# Reading a minibinder's interface with a GGDEF domain-containing protein

The starting design is a 70-residue minibinder that lays one strand alongside a strand of its target, a GGDEF domain-containing protein, and leans on a neighbouring target helix.

Target sequence: MAQTQAQIEELQASADTDFLLGIPNRRGFERELHRAIAYIKRYRASGALVVLDVDRLKPINDAFGHAAGDQVLKAIVAALLAQVRASDVVGRLGGDEFALLLWNLSETDARVKAAALEEAIDRLTFVFDGRTITAGASAGVSVLDTHSEAGRALEAADSAMYVRKALRRHEANS

Starting binder sequence: QPPPMASAPAVDDDGNPFIVIFPESVLERLESEPSVDVGLLRFYRDDDGRLAAMMLDDGTILRLRNNINR

In the binder's second strand, I19 forms backbone hydrogen bonds with target T125 and V127, and I21 with V127. From the first strand, M5 and S7 reach the target helix at Q71.

Every structure and binding outcome here is computed, not measured. Each variant makes replacements in the baseline, the best binder so far.

## S7->G and V20->A

S7 rests against target Q71 and hydrogen-bonds to it, while V20 grazes target V127. What follows from shrinking both?

Predicted binding is about the same, and the baseline stays. G7 keeps the backbone hydrogen bond to Q71 and A20 still grazes V127, suggesting that neither original side chain is essential.

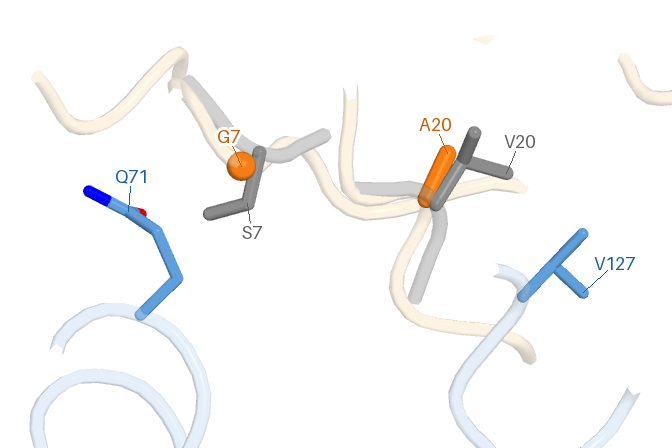
S7->G and V20->A beside target Q71 and V127, with old side chains gray, new ones orange and target residues blue. Each close-up shows one of several predicted models, with close polar atoms joined by dashes; the description keeps to bonds found in a majority of the models.

## F18->L and V20->E

In the second strand, F18 lies across target T125 and V127, and V20 skims V127. How do leucine and glutamate fare there?

The variant is predicted to bind far worse and is dropped. It has no reliable placement on the target. Losing the aromatic surface, putting a charge near nonpolar V127, or both could be responsible.

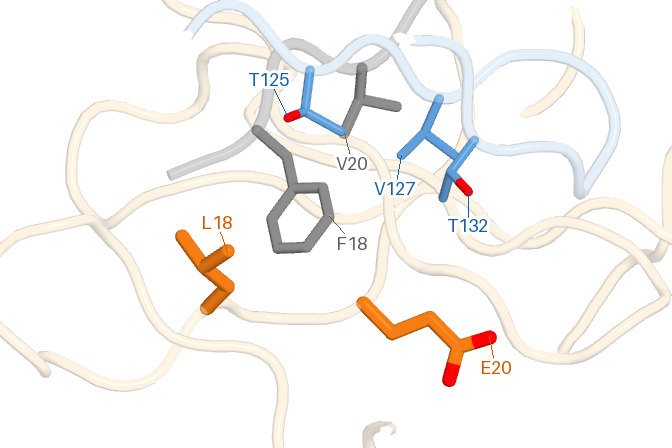
F18->L and V20->E laid onto the earlier design's pose, with target T125, V127 and T132.

## P2->L and M5->N

Loop residue P2 has no lasting target contact, whereas M5 nestles against target A67 and F128 and bonds to Q71 through its backbone. What does replacing both do?

The pair is expected to reduce affinity sharply and is not kept. No dependable bound arrangement emerges. Polar asparagine plausibly suits methionine's hydrophobic patch poorly, though P2->L may contribute.

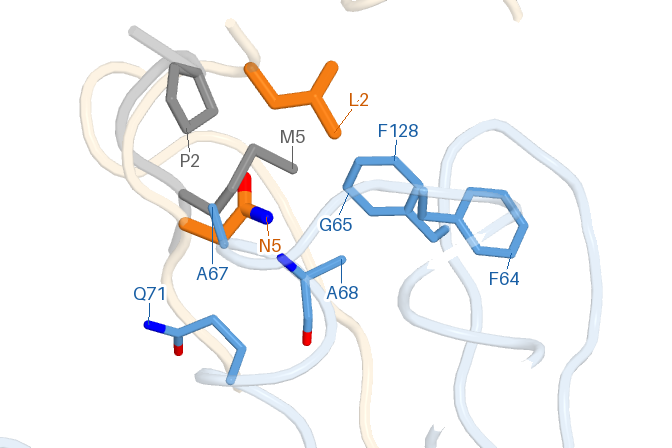
M5->N and P2->L near target G65, A67, Q71 and F128.

## A6->V and N69->Q

A6 in the first strand and N69 in the tail both only brush target Q71. Does enlarging them matter?

The variant is predicted to bind better and becomes the baseline. Both new residues still only brush Q71, so their own contacts do not explain the gain. Elsewhere, binder L40 gains a backbone hydrogen bond with target D129, and binder V20 and L41 settle against target V127 as binder L62 eases away. A subtle reseating may be the cause.

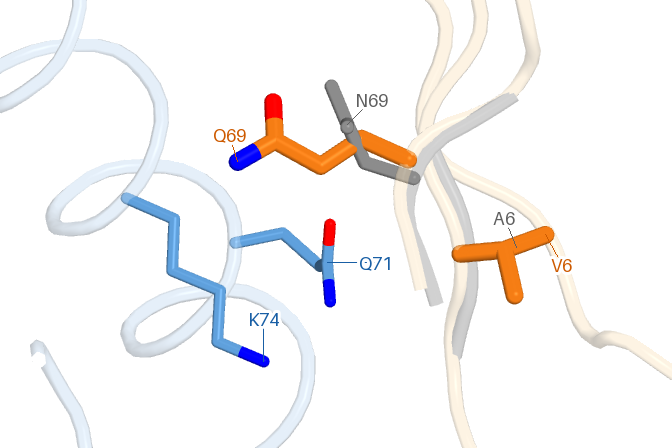
N69->Q and A6->V with target Q71 and K74.

## I21->W

I21 sits between the target's helix and strand, touching A68, Q71, F126 and F128. What happens with tryptophan in that space?

It is predicted to impair binding greatly, so isoleucine stays. W21 reaches target A67 but loses F126, the binder shifts, and its M5 loses hold of the target. The large ring probably cannot fit without displacing its neighbours.

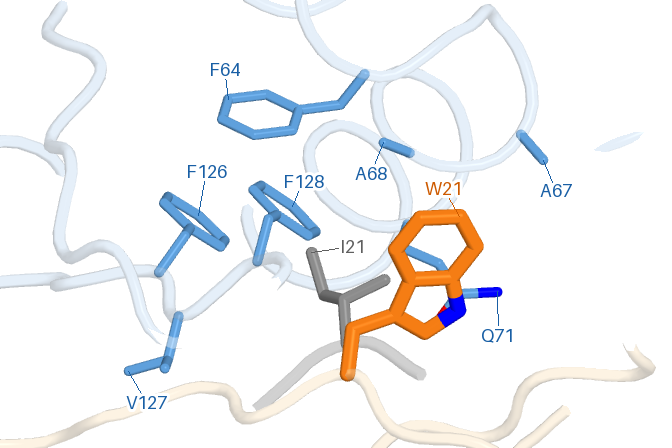
I21->W among target A67, A68, Q71, F126 and F128.

## P2->E and Q69->V

Near the binder's two ends, P2 has no steady partner and Q69 lightly meets target Q71. What do glutamate and valine change?

Together they are expected to enhance affinity, and both enter the baseline. E2 lies against target G65 and H66 and hydrogen-bonds to the backbone of H66 and A67, while V69 leans on target K74. A carboxylate suits the free backbone NH groups at a helix's start, and valine suits lysine's hydrocarbon stem, so either could help.

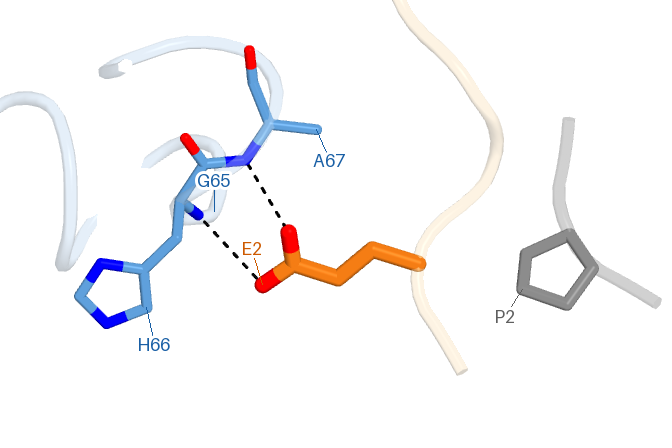
P2->E with target G65, H66 and A67, the old binder laid onto the new pose.

## P17->Q

P17, in the second strand, makes glancing contact with target T125. Does glutamine make a difference?

The replacement is predicted to be harmless but brings no gain, leaving the baseline unchanged. Q17 is just as loosely engaged with T125, which suggests a peripheral position.

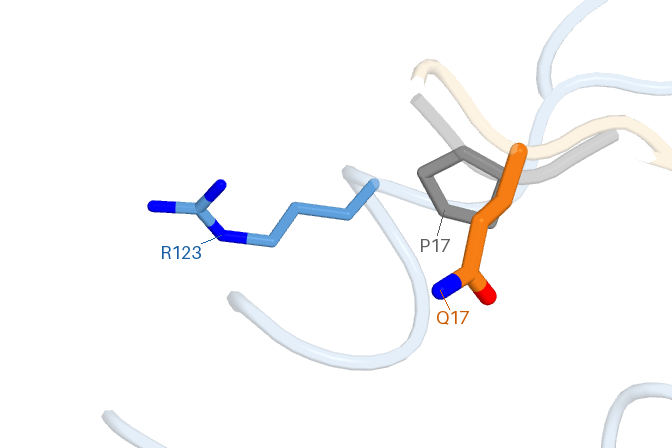
P17->Q shown with target R123.

## P3->E and M5->L

Loop residue P3 skims target A67. In this baseline, M5 contacts target A67 and A68, with its backbone bonded to Q71. How does the variant compare?

It is predicted to bind about as well and is not adopted. L5 keeps those contacts and adds target F128, E3 finds no steady partner, and binder E2 loses its hold on target G65 and H66. Leucine seems an adequate hydrophobic substitute, although gains and losses may cancel.

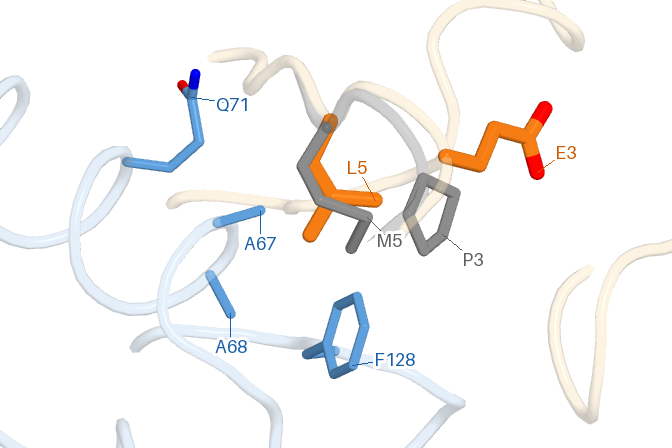
M5->L and P3->E beside target A67, A68, Q71 and F128.

## I21->T and R70->K

I21 fills the pocket lined by target A68, Q71, F126 and F128, and terminal R70 has a backbone hydrogen bond to target K74. What comes of threonine and lysine?

The variant is predicted to bind much more weakly and is set aside. T21 loses A68 and F126, and the bond between binder L40 and target D129 disappears. Since K70 bonds to both Q71 and K74, the smaller, more polar threonine is the likelier cause, though it is not tested alone.

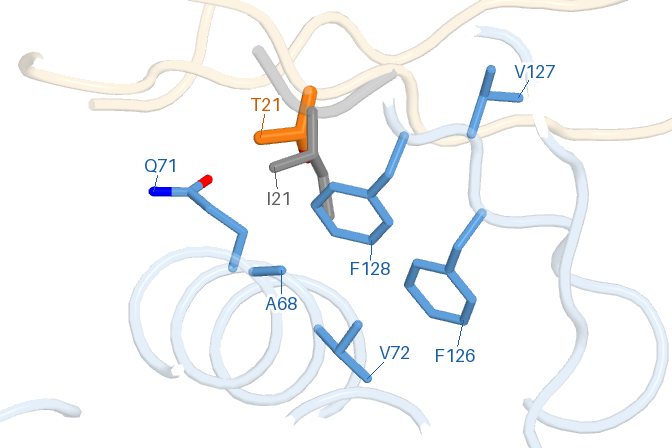
I21->T among target A68, Q71, F126 and F128.

## E2->A and I19->F

E2 holds the start of the target helix, while I19 touches target A75 and F126 from the paired strand. What is the effect of shrinking one and enlarging the other?

The combination is predicted to be harmful, so the baseline stands. A2 makes no lasting contact, whereas F19 keeps isoleucine's contacts and adds target L124. Losing glutamate's hydrogen bonds is a reasonable explanation, but crowding by the ring cannot be excluded.

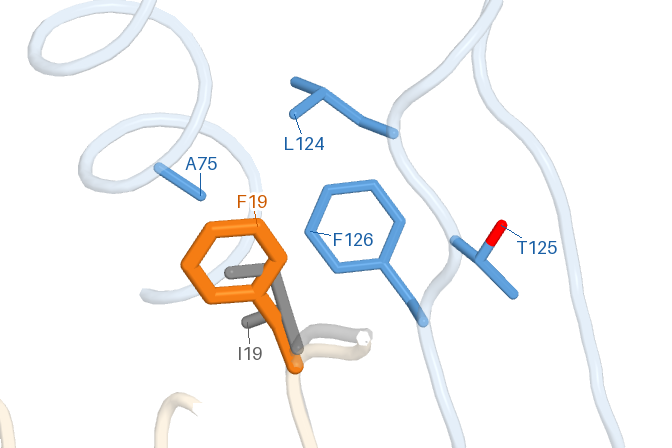
I19->F with target A75, L124, T125 and F126.

## I21->R and L40->R

I21 occupies the pocket beside target F126 and F128, and loop residue L40 pairs its backbone with target D129. How does arginine fare at both positions?

The variant is predicted to bind far worse and is discarded. Its position on the target is too uncertain to assign contacts. Burying a charge in the largely nonpolar pocket is probably costly, while the share due to L40->R is unknown.

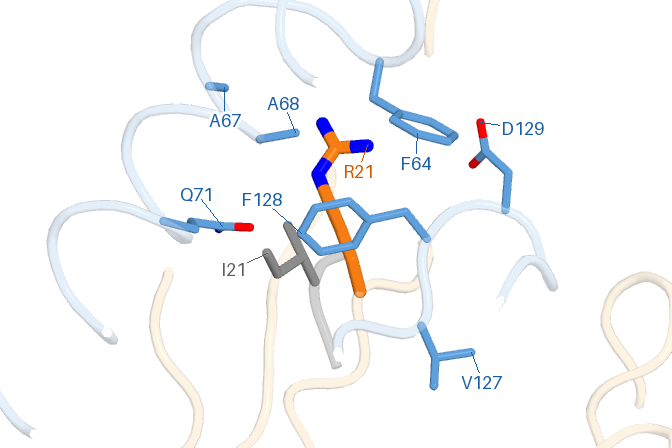
I21->R near target A67, A68, Q71, F128 and D129.

## V6->I and L41->F

V6 grazes target Q71, and L41, in the fourth strand, rests on target V127 and G130. What do bulkier hydrophobic residues do here?

They are expected to reduce affinity, and neither is kept. I6 still only grazes Q71. F41 adds target F128 and D129, but binder L40 loses its bond to D129 and binder V20 draws back from V127. The ring may gain contact at the expense of backbone pairing.

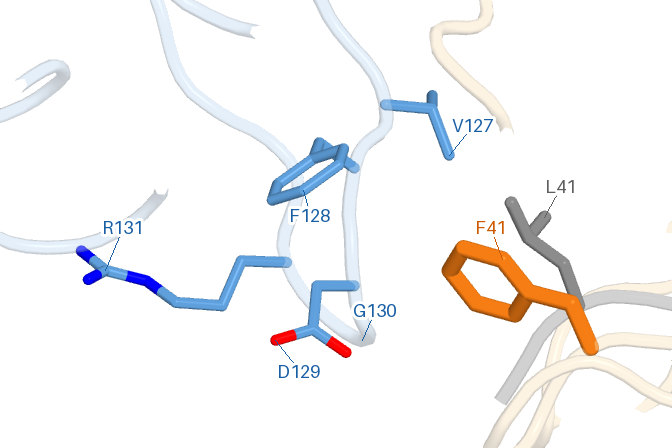
L41->F beside target V127, F128, D129 and G130.

## L62->H

L62, in the sixth strand, sits at the fringe of target V127. Does histidine alter anything?

It is predicted to impair binding, so leucine remains. H62 has no steady target contact, and binder I19, V20 and L40 lose interactions with target A75, V127 and D129, respectively. Leucine may support the binding face from behind in a way that polar histidine cannot.

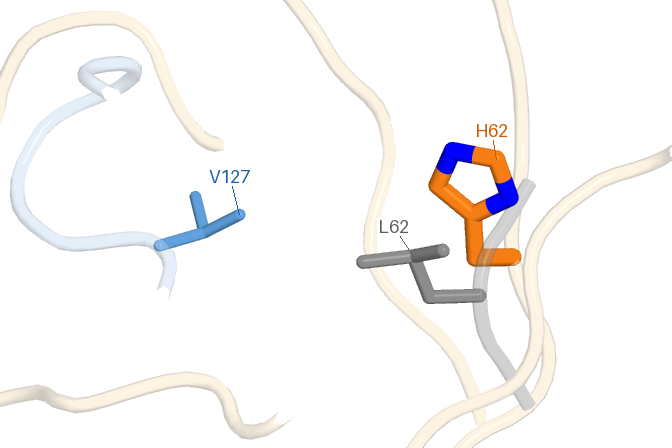
L62->H shown with target V127.

## I21->M

I21 contacts target A68, Q71, F126 and F128 with a branched side chain. How does flexible, similarly hydrophobic methionine compare?

It is predicted to bind more weakly and is not retained. M21 reaches target V72 but loses F126, and binder F18 slips off target V127. Tryptophan and threonine also lose F126, so the pocket appears to select for shape as well as hydrophobicity.

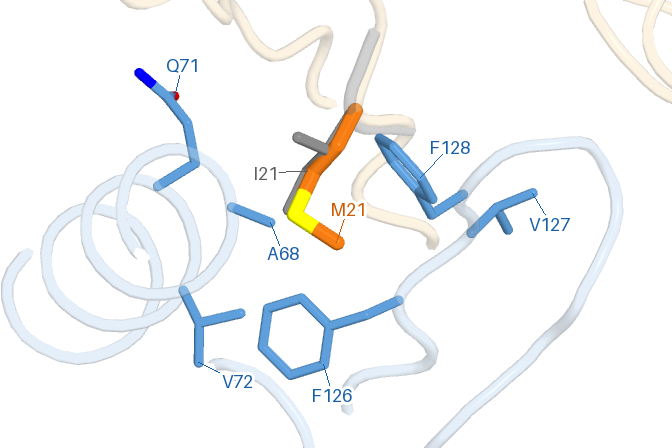
I21->M among target A68, Q71, V72, F126 and F128.

## M55->F

M55, in the fifth strand, makes no consistent contact with the target. What does phenylalanine do in its place?

The variant is predicted to bind far more tightly and becomes the baseline. F55 covers target V127 and G130, and binder L62 closes onto V127 as binder V20 recedes. The rigid ring probably fills an open space, extending the hydrophobic cluster around V127.

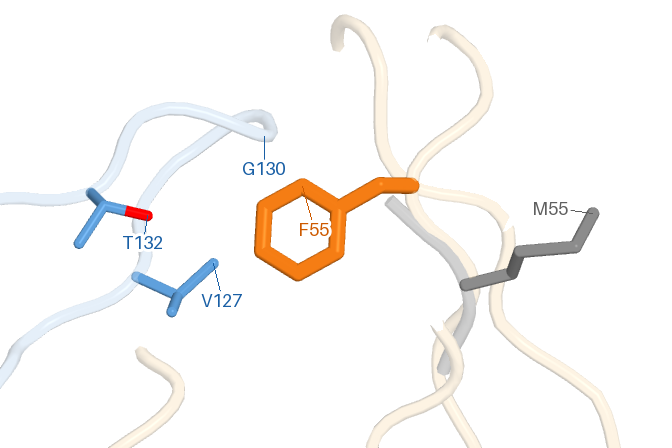
M55->F with target V127, G130 and T132, the old binder laid onto the new pose.

## The resulting design

The best design carries P2->E, A6->V, M55->F and N69->V, the last by way of Q69. It is predicted to bind far better than the start, with a confidently modelled interface.

Final binder sequence: QEPPMVSAPAVDDDGNPFIVIFPESVLERLESEPSVDVGLLRFYRDDDGRLAAMFLDDGTILRLRNNIVR

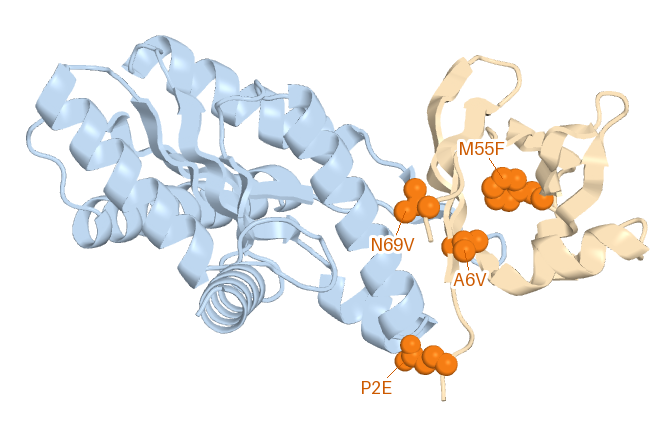
The final complex, with the target pale blue, the binder pale orange and side chains that differ from the start as orange spheres.

## What this target wants

The predictions favor backbone pairing from binder I19, I21 and L40 to target T125, V127 and D129, flanked by fitted hydrophobic side chains. Toward the helix, they prefer isoleucine at binder position 21 and accept methionine or leucine at 5. Around target V127, they favor a cluster of binder F18, L41, F55 and L62, with F55 the clearest single gain. At the edges, binder E2 at the target helix's start and V69 against target K74 are favored as a pair.

They argue against bulky, polar or charged residues at binder position 21, and even methionine there, as well as histidine at 62. More tentatively, because the evidence comes from paired replacements, they disfavor alanine at 2, asparagine at 5, leucine at 18, glutamate at 20 and phenylalanine at 19 or 41. Added bulk looks most promising where it fills open space and leaves the backbone pairing intact.